Edits to a helical minibinder against a Burkholderiaceae GTPase

The starting design was a 79-residue minibinder that laid its first and third helices against a GTPase from a Burkholderiaceae bacterium. All structures and binding effects here are model predictions, and experiments might show otherwise.

Target sequence, possibly one domain of the protein: MTLTTLVAGQDAQAREAAVAAAIASGGQAGETALIFEGSPAATTEFNPAVRVSRIAPGCPCCTGRLTMQVTLNRILRQPPARLYIGLANAAHLDAFRDFLTQPPYASLLAMTEDIRLPDSPLDY

Starting binder sequence: NKYLERILDIIEDILDEIVHEMQNSEPSKEVIEILIEILRMIYRFLDENYDKFSKSERPFVDNMKEIAEELIKKLEKMQ

Structure prediction before any mutation:
């Protein structure tokens, strides 16, 4: 079973930074894989042992979910202990979690609490 | 089986390329027909050889068949 965390909110660079912080604070036993939707202004550097996949964000009527599905399929044939998935559109988070709780992913993934990045501090 | 495992790697690469290309451009009518034929051949191969894949491989084979079907539907809609 792969422990899987969804990450949403803010921009692509912020999501990558949040995952880097989560990796640094976690005692990870085994391999970690990352999937990030979107093009950050500057990419975060991860340990070379971490598998990083950066993909185009999904188009609801196009190939976006299919790109994620192919990427997940490839990763999970060599299952990591830990997986983080950064979603470009936070509005899709609940639907995507529901997708991952269906076969075949339901038997492969153990979902954890989401990492939800807050809106700008200026929104107070 | 090592041989079948490598064929699955090749099929995943083909599906990934088709998905990537469709995100970036619309294929021509002639190319659409070719892609549909390739996808049908992939689906048939996976379906006809299903019992030869290991229990651990079969969930991924099922997903590849679903991806091929969805791609065919999208391509047919573009015709």
């Amino acid at each position: 079973m792969t422990l899987t965390t969804l990450v949403a909110g803010q921009d692509a660079q912020a999501r990558e930074a949040a995952v880097a912080a989560a990796i640094a604070s976690g005692g990870q036993a085994g391999e970690t894989a990352l999937i990030f939707e979107g093009s950050p202004a500057a990419t975060t550097e991860f340990n070379p042992a971490v598998r990083v996949s950066r993909i185009a964000p999904g188009c609801p009527c196009c190939t976006g979910r299919l790109t994620m599905q192919v990427t997940l399929n490839r990763i999970l044939r060599q299952p990591p202990a830990r997986l983080y998935i950064g979603l470009a559109n936070a509005a899709h988070l609940d639907a995507f979690r529901d997708f991952l709780t269906q076969p075949p992913y339901a038997s492969l993934l153990a979902m954890t609490e989401d990492i939800r990045l807050p809106d700008s501090p200026l929104d107070y | 089986n090592k041989y079948l495992e490598r064929i699955l790697d090749i099929i995943e690469d083909i599906l990934d390329e088709i998905v990537h290309e469709m995100q970036n451009s619309e294929p021509s009518k002639e190319v659409i027909e070719i892609l549909i034929e390739i996808l049908r051949m992939i689906y048939r191969f996976l379906d006809e050889n299903y019992d030869k894949f290991s229990k651990s491989e079969r969930p991924f084979v099922d997903n590849m068949k679903e991806i091929a079907e969805e791609l065919i539907k999208k391509l047919e809609k573009m015709q």

On binder helix 1, Asp9 and Glu12 formed salt bridges with target Arg77, and Asp13 and Asp16 did so with target Arg74. Farther along, binder Val19, Met22 and Gln23 gathered around target Thr63. On binder helix 3, Phe60 rested against target Asn73, Leu76, Arg77 and Leu108, while Asn63 hydrogen-bonded to target Asn73 and Tyr105. Binder Ile67, Glu70, Leu71 and Lys74 surrounded target Leu66. All edits below are to the binder, and each design was made from and compared with the running best.

Design 1. L8F was expected to hurt binding. The new ring in helix 1 lay against target Arg77, as the leucine had. Binder Phe60 gained contact with target Pro104, but binder Glu12 and Lys74 lost hydrogen bonds and binder Ile67 left target Val70. The extra bulk may have shifted the binder without finding a new partner of its own.

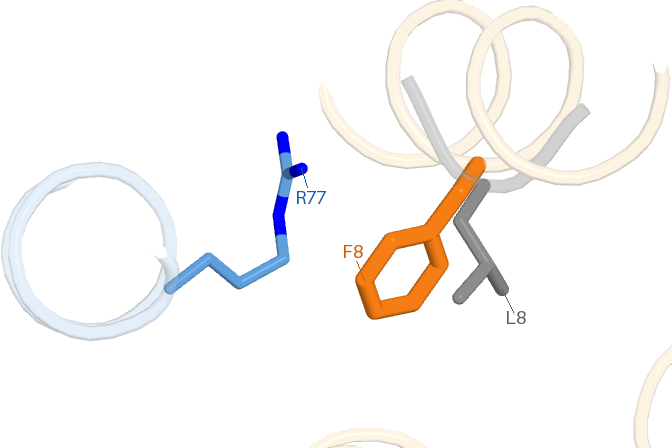
L8F beside target Arg77, with the old side chain in gray, the new one in orange and the target in blue. Dashes in these pictures mark polar contacts in a single prediction; the text goes by what most predictions agree on, which may be fewer bonds.

Design 2. With Q23S+K74F, the binder was predicted to bind worse. Binder Gln23 had touched target Thr63 and hydrogen-bonded to Thr67, and the shorter serine kept neither contact. Binder Lys74 had lain along target Cys62 and Leu66 and bonded to the Cys62 backbone. Phenylalanine, whose side chain cannot donate such a bond, only grazed target Cys61 and Thr63. Either loss could have mattered.

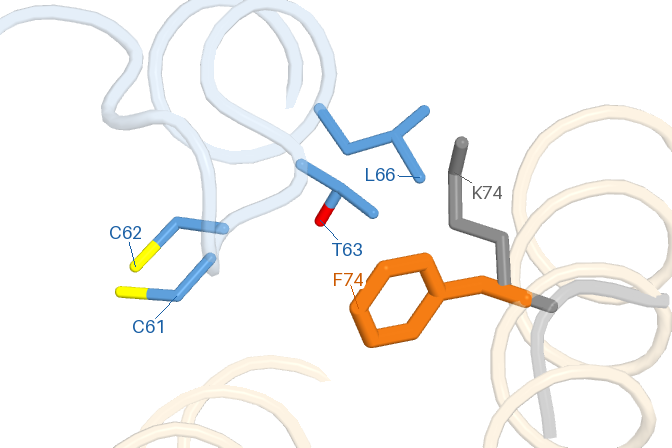
K74F near target Cys61, Cys62, Thr63 and Leu66.

Design 3. E5L+Q23R was expected to hurt badly. The binder could no longer be placed reliably, so its new contacts were unknown. The edits changed both ends of helix 1, removing an acid near target Arg77 and putting a long cation where glutamine had met target Thr63 and Thr67. Both made the binder more positive, which may suit this arginine-bearing surface poorly.

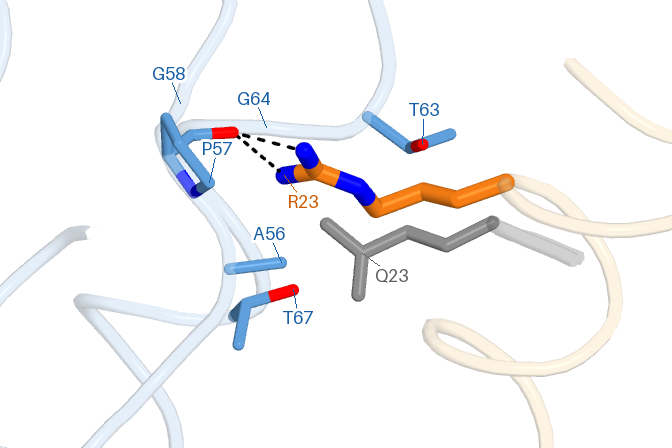
Q23R with target Pro57, Thr63, Thr67 and nearby residues.

Design 4. E5Y+F60Y+E66D was predicted to bind worse, and its position on the target was uncertain. Binder Glu5 had made a backbone hydrogen bond with target Arg77, and binder Glu66 had only brushed target Gln69. The edit at position 60 added a hydroxyl to a ring lying by target Leu76 and Leu108. The effects of the three edits could not be separated.

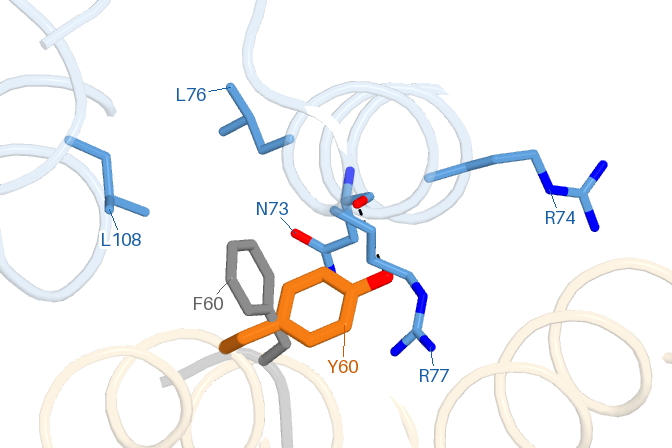
F60Y among target Asn73, Arg74, Leu76, Arg77 and Leu108.

Design 5. D16T+N63S was expected to help greatly and became the running best. Binder Asp16 had lain against target Val70 and formed a salt bridge with Arg74, whereas threonine touched both only lightly. Binder Ser63 kept the hydrogen bond to target Asn73 but not the one to Tyr105. Binder Phe60 gained target Pro104, and binder Glu12 lost its bond to Asn73. These contacts did not explain so large a gain. Removing a charge from beside the nonpolar Val70 may have helped, as may a smaller residue at position 63, but neither edit was tested alone.

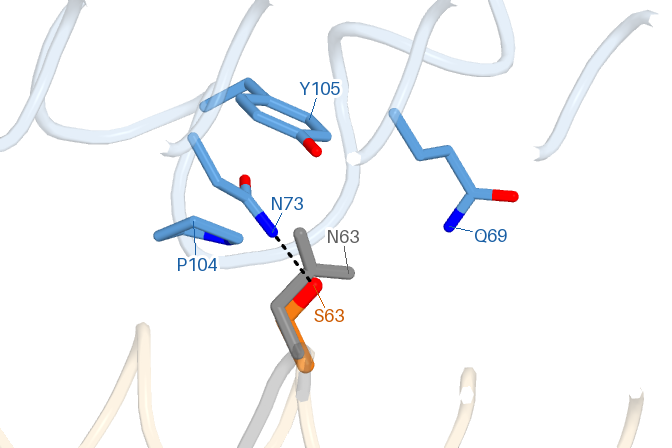
N63S with target Gln69, Asn73, Pro104 and Tyr105.

Design 6. Binding was predicted to be far worse with T16W+P59I+F60L. Binder Trp16 spread over target Leu66, Thr67 and Val70, and binder Ile59 added target Leu108 to the proline's contact with Pro104. Binder Leu60 kept only target Leu76 and Arg77 from the phenylalanine's site. Binder Glu12 gained a salt bridge to target Arg74 as Asp13 lost its own, and binder Val19 and Gln23 left target Thr67. The bulky tryptophan may have displaced helix 1, though the blame could not be assigned to one edit.

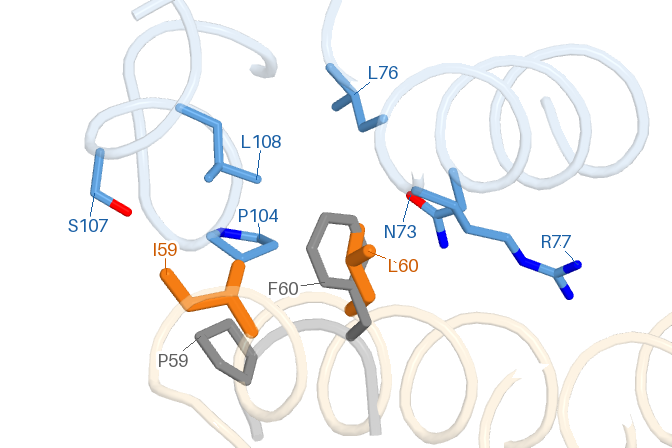
F60L and P59I near target Asn73, Leu76, Arg77, Pro104 and Leu108.

Design 7. F60Y alone was expected to hurt severely. Tyrosine kept most of the phenylalanine's neighbours and added a hydrogen bond to the backbone of target Leu76, but lost Pro104. Helix 1 gained contacts with target Val70 and Arg74 while losing those with Thr67, and binder Lys74 left target Leu66. The new bond apparently did not repay the cost of fitting a hydroxyl into this partly nonpolar site.

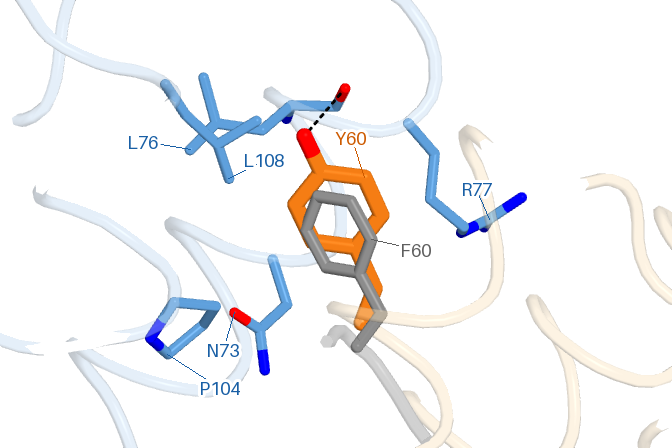
F60Y with target Asn73, Leu76, Arg77, Pro104 and Leu108.

Design 8. L8W+P59Y+K74L was predicted to bind much worse, and no dependable arrangement of the complex emerged. Large rings replaced the binder leucine beside target Arg77 and the proline beside target Pro104. Leucine at binder position 74 could not make the lysine's side-chain bond to target Cys62. Crowding by the rings was a possible cause, with Trp8 echoing the enlargement in design 1.

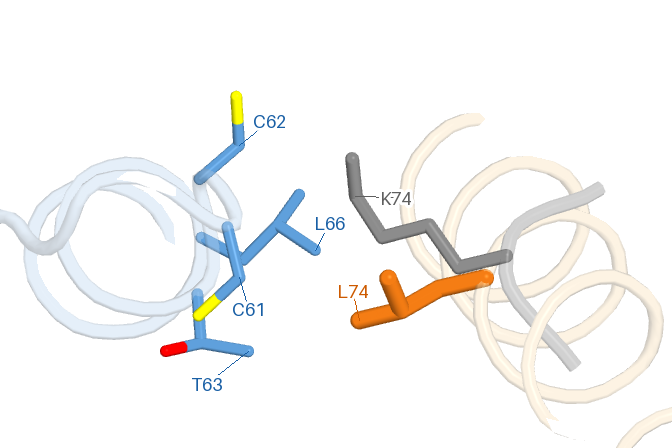
K74L beside target Cys61, Cys62, Thr63 and Leu66.

Design 9. A large loss of binding was predicted for E5Q+L15K+F60V, whose placement was also unreliable. In the running best, binder Glu5 only skimmed target Arg77, and binder Leu15 had no consistent contact with the target. Lysine there might have disturbed the binder's own packing, and valine was probably too short to span binder Phe60's site around target Leu76.

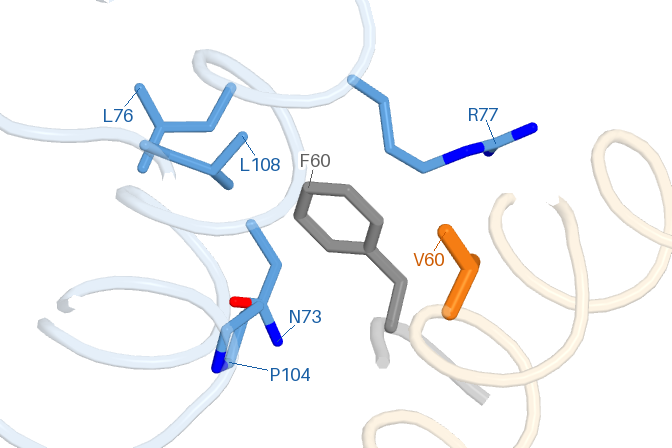
F60V, with the variant laid onto the earlier design's pose, near target Asn73, Leu76, Arg77, Pro104 and Leu108.

Design 10. F60N+E70W+K74R was expected to hurt greatly and left the binding mode unresolved. All three edits fell on contact residues of helix 3. A small amide replaced the ring by target Leu76, tryptophan replaced the glutamate against target Leu66, and a bulkier cation replaced the lysine at target Cys62. Their separate costs were unknown.

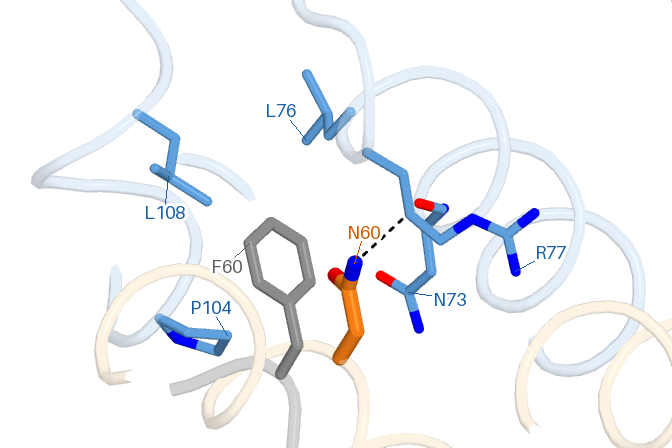
F60N with target Asn73, Leu76, Arg77, Pro104 and Leu108.

Design 11. E5R+E12K+I67V was predicted to bind worse. The binder took up a different pose, in which none of the new residues held a lasting contact with the target. Binder Glu12 had lain against target Arg74 and formed a salt bridge with Arg77, and binder Glu5 had been near Arg77, so reversing their charges plausibly caused repulsion. Binder Ile67 had covered target Leu66, Gln69 and Val70, but the changed pose revealed little about valine at that site.

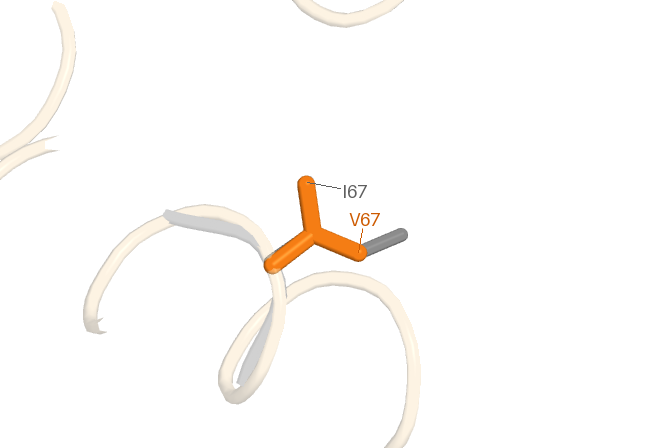
I67V, with the old binder laid onto the new pose and no target residue close enough to be drawn.

Design 12. P59A+L71I was expected to make little difference and was not kept. Binder Ala59 met target Pro104 more lightly than proline had, and binder Ile71 likewise eased away from target Leu66. Binder Glu12 gained a salt bridge with target Arg74, while binder Ile67 lost target Leu66 and Lys74 lost its bond to target Cys62. Both edited positions seemed tolerant of modest nonpolar changes.

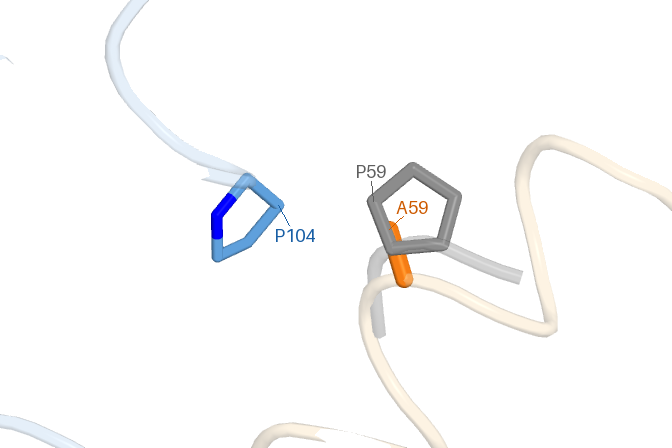
P59A beside target Pro104.

Design 13. On its own, F60N was predicted to bind far worse, with no trustworthy placement on the target. Binder Phe60 had covered target Leu76, Pro104 and Leu108 as well as Asn73 and Arg77. A short polar amide presumably could not replace that nonpolar surface. This edit alone could have accounted for the result of design 10.

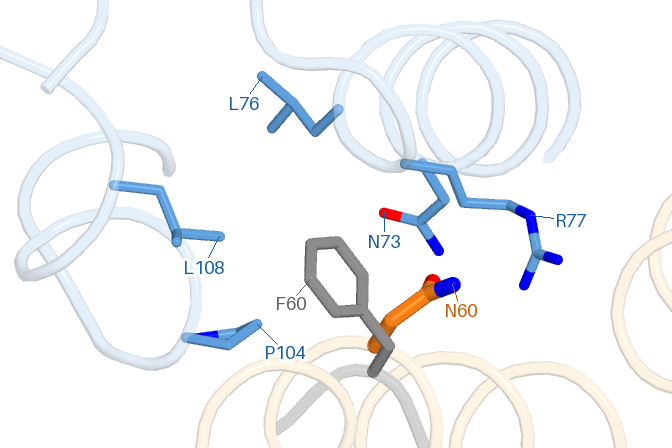
F60N among target Asn73, Leu76, Arg77, Pro104 and Leu108.

Design 14. F60H+I67W was expected to hurt heavily, and the complex was again poorly defined. Histidine kept a ring at binder position 60, but a more polar one. Tryptophan was much larger than the isoleucine that had fitted against target Leu66, Gln69 and Val70. Polarity at the first site or crowding at the second could have been responsible.

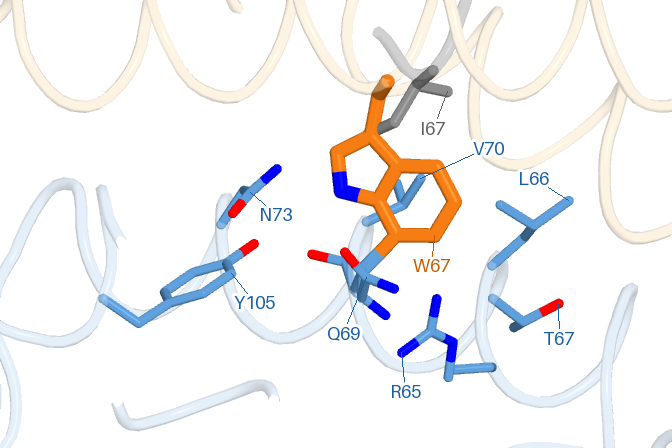
I67W near target Leu66, Gln69, Val70, Asn73 and Tyr105.

Design 15. T16L was predicted to bind better and became the running best. Where threonine had only grazed target Val70 and Arg74, leucine settled against Thr67 and Val70. Binder Glu12 gained contact with Val70 and a salt bridge to Arg74, and binder Asp9 gained a backbone hydrogen bond with Arg74. Binder Val19 and Gln23 gave up target Thr67, and binder Ile67 left target Gln69. Leucine probably covered the nonpolar patch at Val70 better than threonine, without the bulk of tryptophan, and it also favors a helix more strongly.

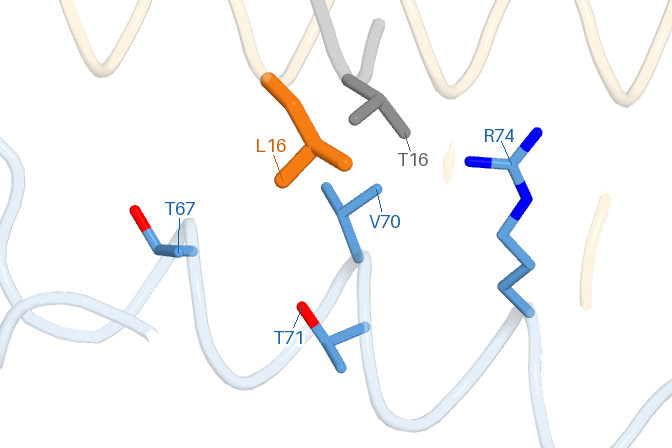
T16L with target Thr67, Val70, Thr71 and Arg74.

Design 16. I34R+K74M left predicted binding about the same and was not carried forward. Binder position 34, in helix 2, stayed clear of the target with either residue. Binder Met74 gave up the lysine's contact and hydrogen bond with target Cys62, but kept Thr63 and added Leu66. That bond therefore appeared dispensable, at least when a flexible nonpolar side chain took the lysine's place.

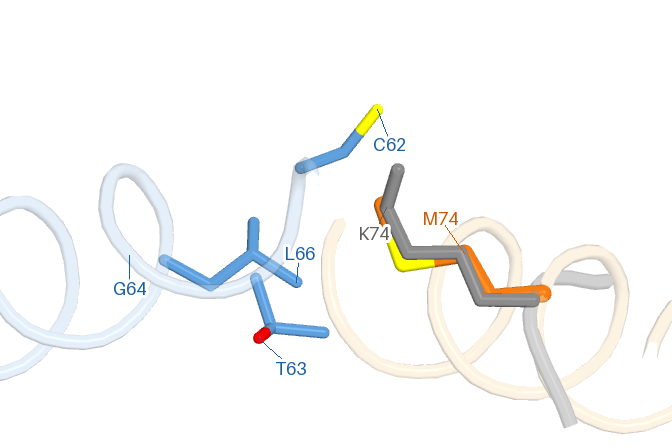
K74M near target Cys62, Thr63, Gly64 and Leu66.

Design 17. F60L+M64N+I67V was expected to help and was kept. Binder Leu60 held on to target Asn73, Leu76 and Arg77 but not Leu108. Binder Met64 had made no regular contact with the target, whereas asparagine lay against Asn73 and hydrogen-bonded to it. Binder Val67 retained target Leu66 and Val70 and added Gln69. Binder Ser63 also gained hydrogen bonds to target Gln69 and Tyr105, and binder Glu5 formed a salt bridge with target Arg77. Smaller side chains may have let helix 3 sit closer, but the credit belonged to the set, since F60L and I67V had each appeared in a design predicted to bind worse.

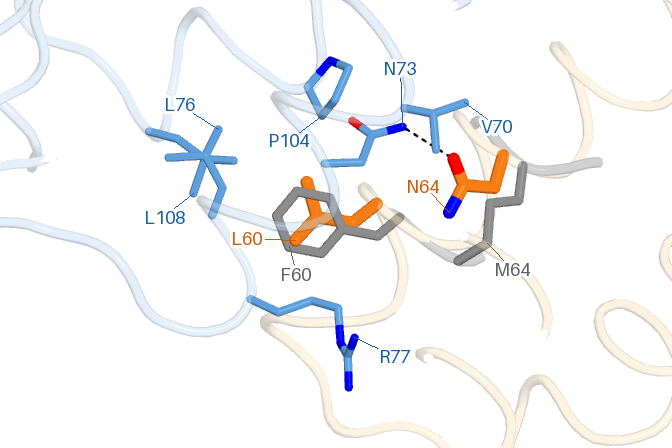
F60L and M64N with target Val70, Asn73, Leu76, Arg77, Pro104 and Leu108.

Design 17 was the best overall. It differed from the start by D16L+F60L+N63S+M64N+I67V, had a confidently modelled interface and was predicted to bind far better than the starting design.

Final binder sequence: NKYLERILDIIEDILLEIVHEMQNSEPSKEVIEILIEILRMIYRFLDENYDKFSKSERPLVDSNKEVAEELIKKLEKMQ

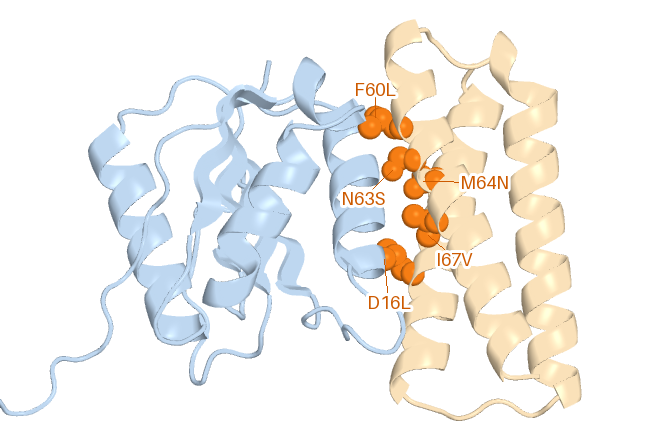
The final complex, with the target in pale blue, the binder in pale orange and the side chains that differ from the start as orange spheres.

The predictions favored a binder that met target Arg74 and Arg77 with acidic residues at positions 5, 9, 12 and 13, and covered target Val70 and Leu66 with medium-sized aliphatic residues at positions 15, 16, 19, 67 and 71. Leucine at binder position 16 had the clearest support, because it helped as a single edit. Binder position 60 needed a nonpolar side chain able to reach target Leu76, either phenylalanine or, together with Asn64 and Val67, leucine. Small polar residues at binder positions 63 and 64 suited target Asn73, with Ser63 also reaching target Gln69 and Tyr105. Binder positions 59, 71 and 74 accepted modest changes.

The predictions disfavored tyrosine or asparagine at binder position 60 and phenylalanine in place of Leu8. On the weaker evidence of combined edits, they also argued against histidine or valine at position 60, positive charge facing the target's arginines, and tryptophan at the interface.